The target was a bacterial DUF5672 domain-containing protein.

Target sequence: MDKIKLNNITLLALGSTQIEENLMALKYSTKNIDFGAVKFISHERPENLSENIQFEKFKDFENISYKEFSYYCIYKLIEHVETDFMLMIHPDGFVINPESWTDEFLEWDYLGAPWPIRDDAYIDPFGNHHRVGNGGFTLRSRKVLEVPHIEEIPFEVNRGTFYKHMNAGAYNEDGNICVHNRHLFEKHGVKFAPVEVAALFSHEIPTPETKLVKKPFGFHRYLPGTYPQRFNFKRHNNENK

Starting minibinder sequence: SEEEDAEAFVRAADNPRFLRLLFQILGLVDQFKIEHGNRDLDEEQREQFRDVLYQLPPEQQRLVRKFVLPDFDPD

Co-folded model of the target and the binder:
Amino acid sequence: MDKIKLNNITLLALGSTQIEENLMALKYSTKNIDFGAVKFISHERPENLSENIQFEKFKDFENISYKEFSYYCIYKLIEHVETDFMLMIHPDGFVINPESWTDEFLEWDYLGAPWPIRDDAYIDPFGNHHRVGNGGFTLRSRKVLEVPHIEEIPFEVNRGTFYKHMNAGAYNEDGNICVHNRHLFEKHGVKFAPVEVAALFSHEIPTPETKLVKKPFGFHRYLPGTYPQRFNFKRHNNENK
Amino acid sequence: SEEEDAEAFVRAADNPRFLRLLFQILGLVDQFKIEHGNRDLDEEQREQFRDVLYQLPPEQQRLVRKFVLPDFDPD
């Protein structure tokens, strides 16, 4: 099968833990896709980094804590992305069905798995619910990455706008971008994908829309009833050696 | 069995209350980077997980612990 060419997208993974798992996610995501760039961002270059993966150190940090991970994903990723788009992956969230790619995804500035229809989660400052979307497998335009540098985007947000039960400010970068500060991103022309497009792009938790889609492009988390649960990641990786 | 538990989880996911609480647990997993291996949570942070988890019936708690929190014990 000829590889799909996505020269306008930087594939990236970042973190100081789960290094091997991050590299496997990058390897699997590039099996059938040629990205414009493939980057691993960490505190230190891994010894056995594949030739096709560019290593970059964290910008302005020697290392990042788990709390700083969300900060980095909002404010610092722009410094690693020269292409018009980036696709951010995780050890438990990566490309699984490359043939499900459609250029329609590039009509939007933010894609991620749709969230469920629930009134008590992810309420923006105006009382509205939003469903797009999960940040564990996410496509973002440079515009999304640039907004925090032309608009004051609060990192710490009122917990009542994310999770009413949480005692501390929310640090979930996807909730920050897609819900609490969504109006600031939209002010600058950021377009969030509708749930039907997001369901073609990625699955995380069952929703009416994801149940209609057999083969999403990617996924986040290994939950029963989603595509990744029916997919044996360990067997699949062994078959690709 | 693993297949029976997976089927039970899927059936539970058709319930709006289960989905609401599951989504809250997933939000905490994301916030505290549990899926990235973080286990350095203080008692207040662990209590946030318990406050949501204990709202589930015991069988649903077991399923969430198994599939969502397999390597993290909030207790």
């Amino acid at each position: 099968m000829d590889k799909i060419k996505l020269n306008n997208i930087t594939l990236l993974a970042l973190g100081s833990t789960q290094i091997e798992e991050n590299l496997m996610a990058l390897k699997y995501s590039t099996k059938n896709i040629d990205f414009g760039a493939v980057k691993f961002i960490s505190h230190e270059r891994p010894e056995n980094l594949s030739e096709n993966i560019q290593f970059e150190k964290f910008k302005d940090f020697e290392n990042i804590s788990y709390k700083e991970f969300s900060y980095y994903c909002i404010y610092k990723l722009i410094e690693h992305v020269e292409t018009d788009f980036m696709l951010m992956i995780h050890p438990d969230g990566f490309v699984i069905n490359p043939e499900s790619w459609t250029d329609e995804f590039l009509e939007w500035d933010y894609l991620g798995a749709p969230w469920p229809i629930r009134d008590d989660a992810y309420i923006d400052p105006f009382g509205n619910h939003h469903r797009v979307g999960n940040g564990g497998f996410t496509l973002r335009s440079r515009k999304v990455l640039e907004v925090p540098h032309i608009e004051e985007i609060p990192f710490e947000v009122n917990r009542g706008t994310f999770y009413k039960h949480m005692n501390a400010g929310a640090y979930n970068e996807d909730g920050n971008i897609c819900v609490h500060n969504r109006h600031l991103f939209e002010k600058h022309g950021v377009k969030f994908a509708p749930v039907e497009v997001a369901a073609l792009f990625s699955h995380e938790i069952p929703t009416p829309e994801t149940k209609l889609v057999k083969k999403p492009f990617g996924f986040h988390r290994y939950l029963p009833g989603t595509y990744p649960q029916r997919f044996n990641f360990k067997r699949h990786n062994n078959e690709n050696k | 069995s693993e297949e029976e538990d997976a089927e039970a989880f899927v059936r539970a996911a058709d319930n709006p209350r289960f989905l609401r609480l599951l989504f809250q647990i997933l939000g905490l997993v994301d916030q505290f980077k549990i899926e990235h291996g973080n286990r350095d949570l203080d008692e207040e942070q662990r209590e946030q997980f318990r406050d949501v988890l204990y709202q589930l019936p015991p069988e649903q708690q077991r399923l969430v612990r198994k599939f969502v929190l397999p390597d993290f014990d909030p207790d």

All structures and effects described here were computed, and none was measured.

The first trial combined Ala13→Leu in the binder's helix 1 with Pro16→Tyr, Arg17→Tyr and Val29→Asp in helix 2. Pro16 had a backbone hydrogen bond to target Arg118, Val29 grazed target Arg221, and the others had no steady contact. Predicted binding was much weaker. No reliable pose emerged to show why, and the starting sequence remained the working design.

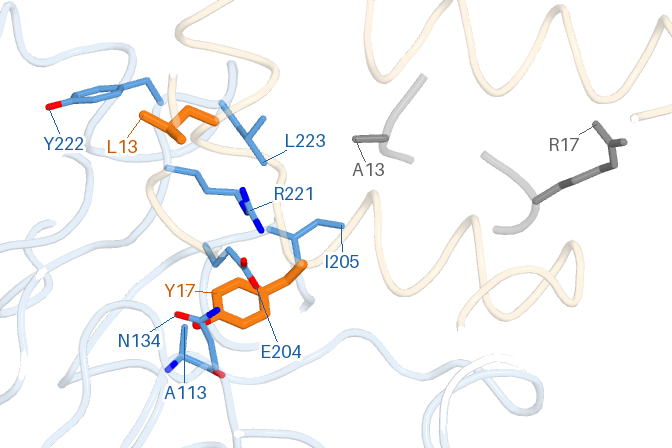
Arg17→Tyr and Ala13→Leu overlaid on the earlier pose near target Ile205 and Arg221, with old side chains gray, new ones orange and target residues blue. Here and below, any dashes link polar atoms that lie close in one sampled model; the text goes by what most predictions agree on, which may be fewer bonds.

The second trial made Ala6→Leu, Arg17→Met, Glu35→Tyr and Val68→Phe. Ala6 had rested on target Pro224, Glu35 and Val68 (helix 4) were marginal contacts, and Arg17 had no steady partner. The set was computed to be strongly unfavorable. All four swaps added hydrophobic surface, but the binder could not be placed with confidence.

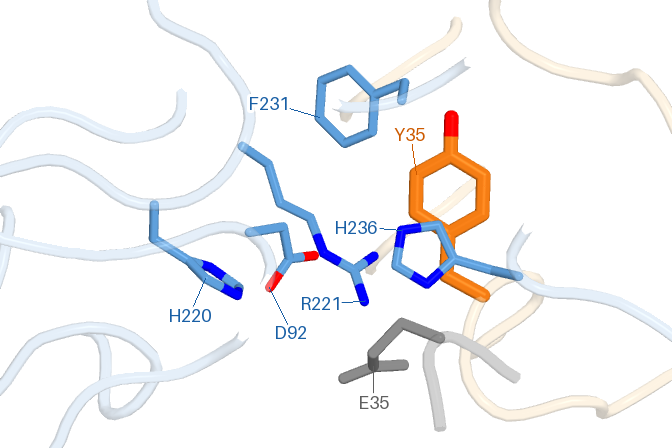
Glu35→Tyr with target Asp92, His220 and Arg221.

Asp14→Tyr, Leu26→Pro, Asp30→Asn and Gly37→Thr followed. In helix 2, Leu26 had lain against target Ile205 and Arg221, and Asp30 formed a salt bridge with that arginine. The other two made only light contact. These swaps were predicted to diminish binding sharply. The pose was uncertain, although a mid-helix proline and a neutralized salt bridge were both plausible causes.

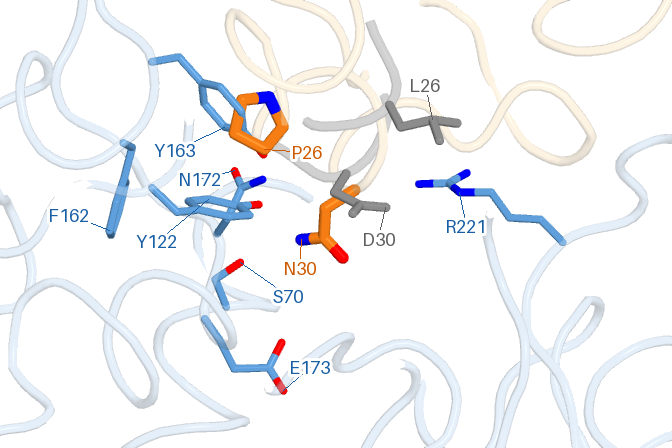
Asp30→Asn and Leu26→Pro overlaid on the earlier pose near target Phe162 and Arg221.

The fourth trial tested Asp14→Leu, Phe23→Ile and Gln24→Ile. Asp14 had brushed target Lys211, Phe23 covered target Trp115 and Pro116, and Gln24 hydrogen-bonded to target Asp120 beside His165. Predicted binding was weaker. Ile23 reached further target residues, including Phe162, but Ile24 could not make the hydrogen bond. Two β-branched residues may also have suited the helix poorly.

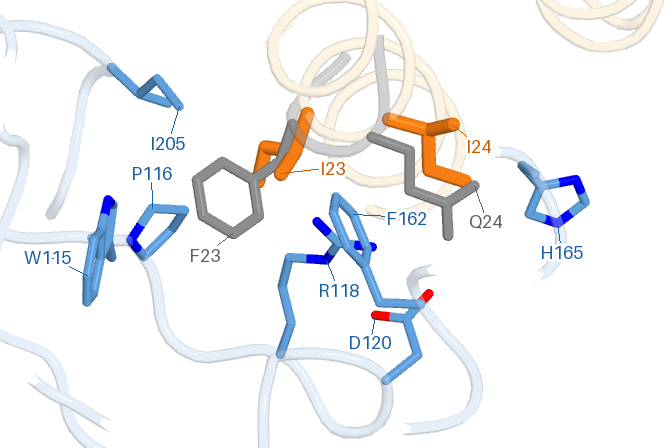
Phe23→Ile and Gln24→Ile with target Trp115, Pro116, Asp120 and His165.

Next came Leu19→Lys, Gln24→Trp, Gln31→Glu and Val68→Arg. The glutamines were the engaged residues, Gln24 at target Asp120 and His165, and Gln31 at target Met166, Ala170, Tyr171 and Asn172. The combination was expected to hurt binding badly. Without a dependable pose, the loss could not be traced to any one swap.

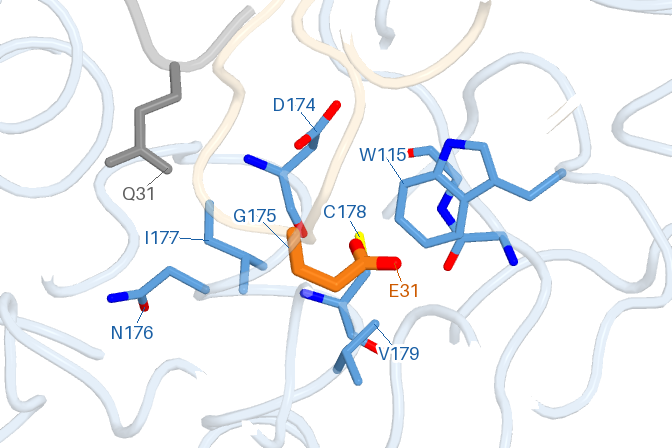
Gln31→Glu overlaid on the earlier pose near target Trp115 and Asp174.

The sixth trial introduced Phe23→Met, Gln31→Ile and Pro70→Phe. Phe23 had sat on target Trp115 and Pro116, and Gln31 beside target Met166, while Pro70, in the final loop, had no steady contact. The swaps were predicted to boost binding greatly, and this became the working design. The pose shifted: Met23 met target Arg118 and Phe162, Ile31 met target Tyr66 and Met166, and Phe70 just reached target Asn232. Binder Leu19 settled onto target Pro116 and Arg118, and binder Leu26 onto target Leu223. Better nonpolar packing probably outweighed the hydrogen bonds lost, though no swap was tested alone.

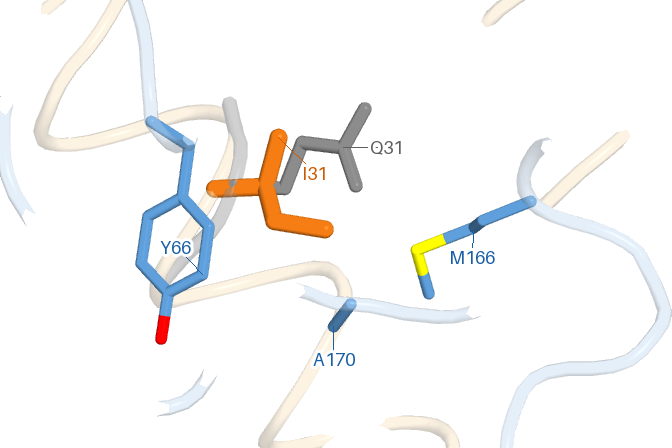
Gln31→Ile with target Tyr66, Met166 and Ala170, the old binder overlaid on the new pose.

The seventh trial made Ile34→Ala, Glu35→Asp and Gly37→Asp around the end of helix 2. Ile34 had contacted target Tyr66 and Phe69, Glu35 lay along target Ser65 and Tyr66 with a hydrogen bond to the tyrosine's backbone, and Gly37 skimmed target Thr17 and Gln18. The result was computed to be unfavorable. Asp37 gained a hydrogen bond to target Gln18, but Ala34 lost Phe69 and Asp35 kept only its hydrogen bond. The shorter side chains probably left the aromatic patch less well covered.

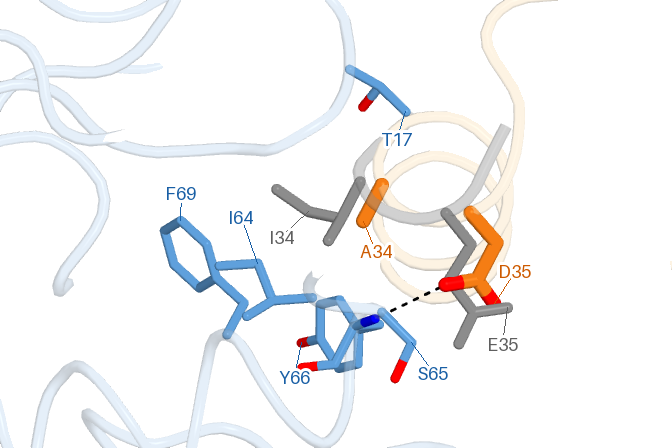
Ile34→Ala and Glu35→Asp with target Ser65, Tyr66 and Phe69.

Leu26→Asp, Ile34→His and Val68→Ile were then combined. Leu26 had rested on target Arg221 and Leu223, Ile34 on target Tyr66 and Phe69, and Val68 at the edge of target Leu223. Predicted binding was far weaker. His34 kept its partners and Ile68 engaged Leu223. Asp26 formed a salt bridge with Arg221, but left Leu223 and approached target Glu204, so lost packing and charge repulsion may have outweighed the new ion pair.

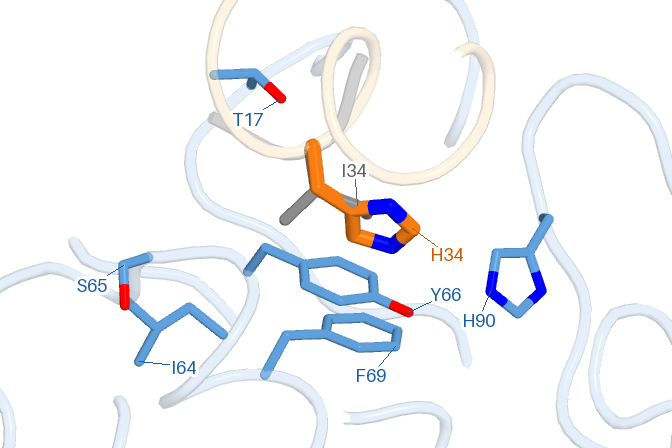
Ile34→His with target Thr17, Tyr66 and Phe69.

The ninth trial comprised Phe9→Trp, Ile31→Trp, Ile34→His and Gly37→Thr. Phe9 had touched target Pro224, both isoleucines flanked target Tyr66, and Gly37 was peripheral. This set was expected to hurt. Trp9 added target Leu223, but Trp31 exchanged target Met166 for Asn167, and His34 lost a backbone hydrogen bond to target Thr17. Binder Val10, Leu26 and Leu28 also lost packing, suggesting that the larger rings displaced their neighbors.

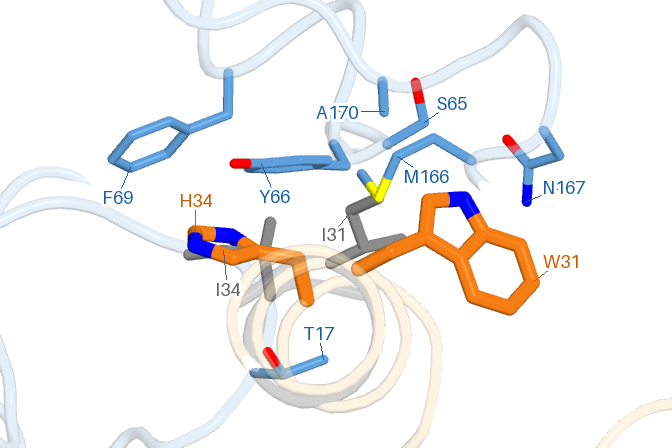
Ile34→His and Ile31→Trp with target Tyr66, Phe69, Met166 and Asn167.

The tenth trial tested Leu19→Phe, Leu26→Asn, Gln48→Phe and Phe67→Val. The leucines had covered target Pro116, Arg118, Arg221 and Leu223, Gln48 in helix 3 grazed target His165, and Phe67 in helix 4 lay on target Pro224. The swaps were predicted to diminish binding. The binder moved, with Val67 now at target Gln229 and Arg230, while binder Ala6, Phe9 and Val10 all left Pro224. New hydrogen bonds apparently did not compensate for dismantling that nonpolar cluster.

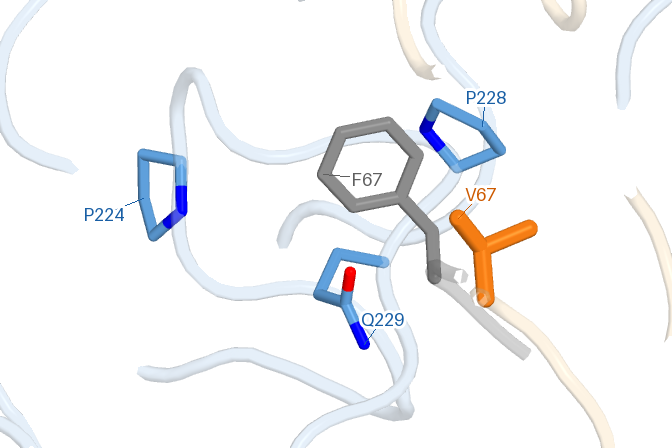
Phe67→Val with target Pro224, Pro228 and Gln229.

Met23→Trp, Leu26→Gln and Gly37→Thr came next. Met23 had contacted target Arg118 and Phe162, Leu26 target Arg221 and Leu223, and Gly37 very little. Predicted binding was weaker. In a shifted pose, Trp23 spread onto target Trp115, Tyr122 and Ile205, and Gln26 hydrogen-bonded to target Glu204 and Tyr222. The contacts with Phe162 and Leu223 disappeared, and may have been worth more than their replacements.

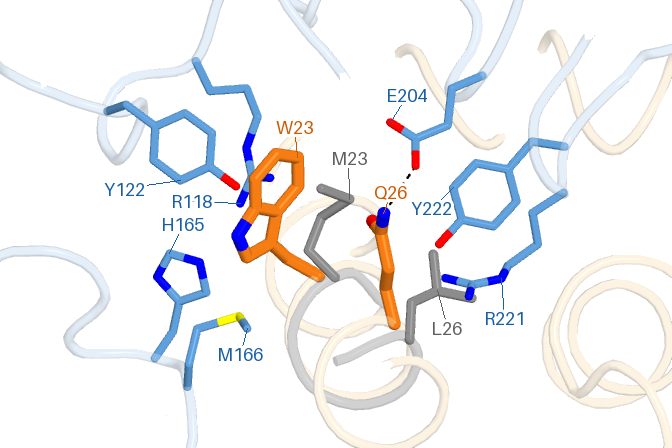
Met23→Trp and Leu26→Gln with target Arg118, Tyr122, Glu204 and Tyr222.

The twelfth trial made Ala6→Glu and Ala13→Val in helix 1, and Asn15→Asp and Pro74→Ile in loops. Only Ala6 had a steady partner, target Pro224. The set was computed to be favorable and was carried into the working design. Glu6 stayed on Pro224, Val13 lightly touched target Ile205 and Pro206, and the loop residues remained free. These small contact changes did not clearly explain the gain.

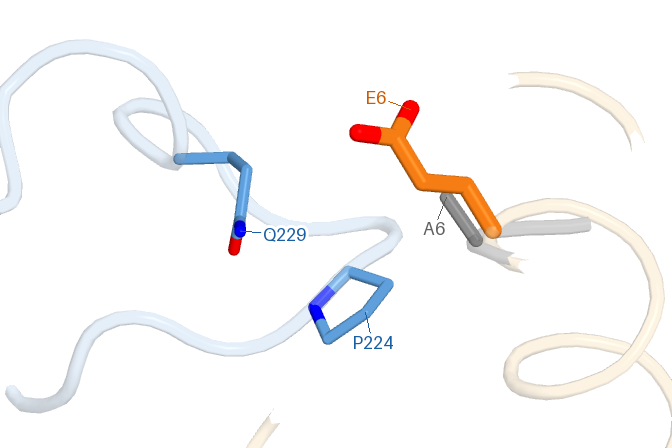
Ala6→Glu with target Pro224 and Gln229.

Phe9→Gln, Leu26→Tyr, Leu28→Ala and Glu35→Leu were tried together. Phe9 and Leu26 had shared target Leu223, Leu28 brushed target Met166, and Glu35 was hydrogen-bonded to the backbone of target Tyr66. They were predicted to diminish binding severely. No trustworthy pose remained, possibly because several separate anchors had been altered at once.

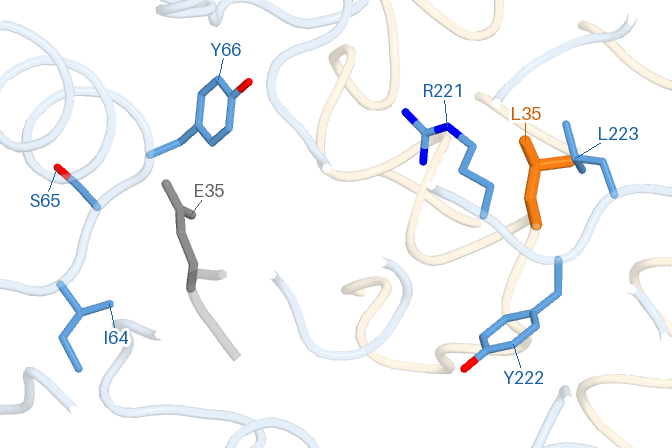
Glu35→Leu overlaid on the earlier pose near target Ser65 and Tyr66.

The fourteenth trial combined Glu2→Asn, Ile31→Val, Lys33→Val and Asn38→Gln. On the target, Glu2 had paired with Arg235, Ile31 touched Tyr66 and Ala168, Lys33 lay at Thr17 and Gln18, and the loop residue Asn38 hydrogen-bonded to Glu21 and Lys234. The swaps were expected to hurt. Both valines retained similar contacts, whereas Asn2 lost the salt bridge and Gln38 the hydrogen bonds, making those polar links the likelier cause.

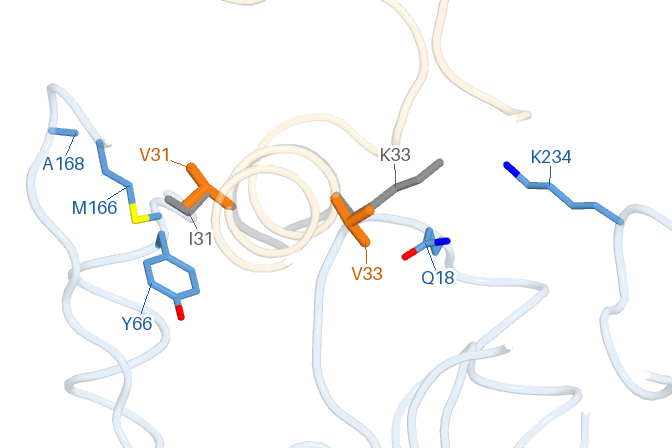
Ile31→Val and Lys33→Val with target Gln18, Tyr66 and Met166.

Gln24→Asn, Leu26→His, Gly37→Thr and Lys66→Arg followed. Gln24 had spanned target Phe162 and His165, Leu26 spanned target Arg221 and Leu223, and the other two made glancing contacts. Predicted binding was weaker. Asn24 no longer reached Phe162, and His26 gave up Leu223 for hydrogen bonds to target Glu204 and Arg221. As before, polar contacts at binder position 26 seemed a poor substitute for leucine's fit.

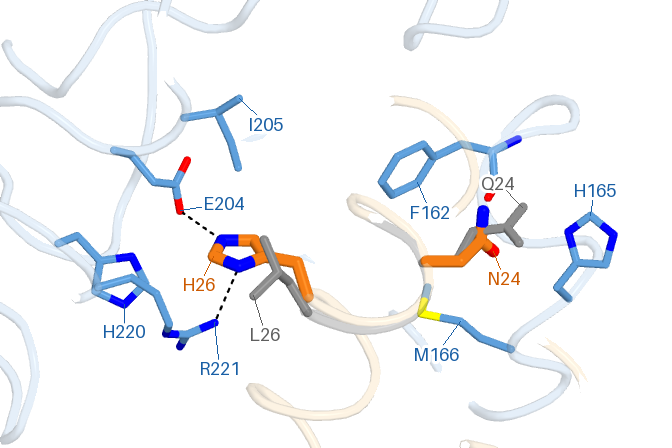
Leu26→His and Gln24→Asn with target Phe162, His165, Glu204 and Arg221.

The sixteenth trial made Leu28→Met, Ile31→Glu and Phe70→Glu. Leu28 had skimmed target Met166, Ile31 contacted target Tyr66 and Ala168, and Phe70 rested on target Asn232 and Arg235. Predicted binding was essentially unchanged, and the working design was retained. Met28 stayed marginal, Glu31 still lay against Tyr66, and Glu70 formed a salt bridge with Arg235. Either these positions tolerated charge, or the ion pair offset lost packing.

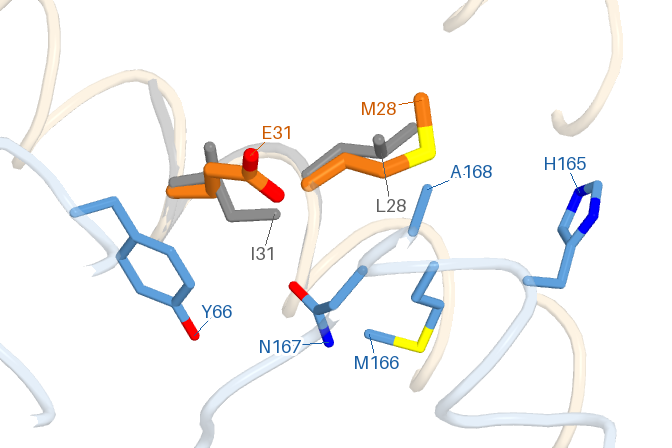
Ile31→Glu and Leu28→Met with target Tyr66, Met166 and Ala168.

Ile34→Phe, Glu35→Tyr, Asn38→Gln and Asp71→His were tested next. Ile34 and Glu35 had both contacted target Tyr66, Asn38 bridged target Glu21 and Lys234, and Asp71 lay against that lysine. The set was computed to be highly unfavorable. Phe34 lost Tyr66, Tyr35 lost the hydrogen bond to its backbone, Gln38 disengaged and His71 left Lys234. The end of helix 2 appeared to need specific shapes and hydrogen bonds more than aromatic bulk.

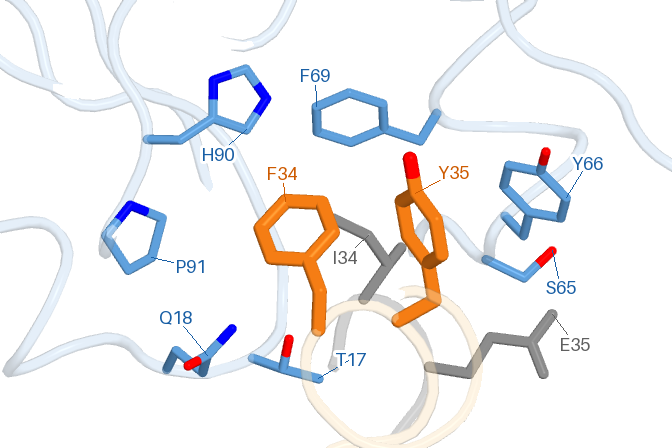
Ile34→Phe and Glu35→Tyr with target Ser65, Tyr66 and Phe69.

The eighteenth trial introduced Glu6→Pro, Leu19→Lys, Glu35→Arg and Phe67→Ala. Glu6 and Phe67 had flanked target Pro224, Leu19 covered target Pro116 and Arg118, and Glu35 engaged target Ser65 and Tyr66. These swaps were expected to hurt considerably. Pro6 and Ala67 still touched Pro224, but binder Val10 left it. Lys19 gained a hydrogen bond to the backbone of target Ile117, while Arg35 lost its hold on Tyr66. That loss, a proline in helix 1 and a positive charge beside Arg118 could each have contributed.

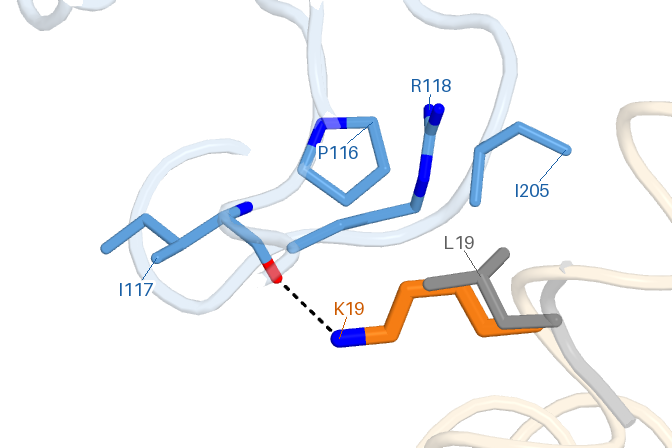
Leu19→Lys with target Pro116, Ile117 and Arg118.

The best design overall came from the twelfth trial and carried Ala6→Glu, Ala13→Val, Asn15→Asp, Phe23→Met, Gln31→Ile, Pro70→Phe and Pro74→Ile. Its interface was modelled with confidence, and its predicted binding was far stronger than that of the starting design.

Final sequence: SEEEDEEAFVRAVDDPRFLRLLMQILGLVDIFKIEHGNRDLDEEQREQFRDVLYQLPPEQQRLVRKFVLFDFDID

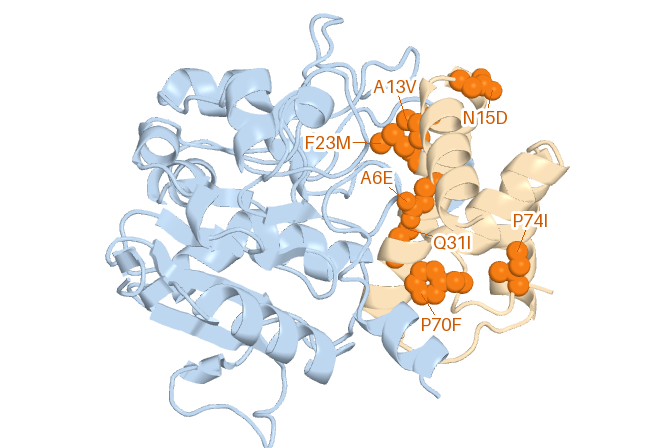
The final complex, with the target pale blue, the binder pale orange and side chains that differ from the start as orange spheres.

Because swaps always came in groups, preferences at single positions remained inferences. The predictions favored an interface built on helix 2, with aliphatic side chains fitted to the target: Leu19 on target Pro116 and Arg118, Met23 on target Arg118 and Ile205, Leu26 on target Arg221 and Leu223, and Ile31 and Ile34 around target Tyr66. Binder Phe9, Val10 and Phe67 supplied a second nonpolar cluster on target Pro224.

The favored polar links were salt bridges from binder Glu2, Asp14 and Asp30 to target Arg235, Lys211 and Arg221, respectively, and hydrogen bonds from binder Glu35 to the target Tyr66 backbone and from binder Asn38 to target Glu21 and Lys234. Binder positions 31 and 70 accepted glutamate when changed together. The predictions disfavored sets that replaced Leu26, Ile34, Glu35 or Asn38, put proline into a helix, placed lysine beside target Arg118, or added tryptophan at the interface, even when new contacts formed.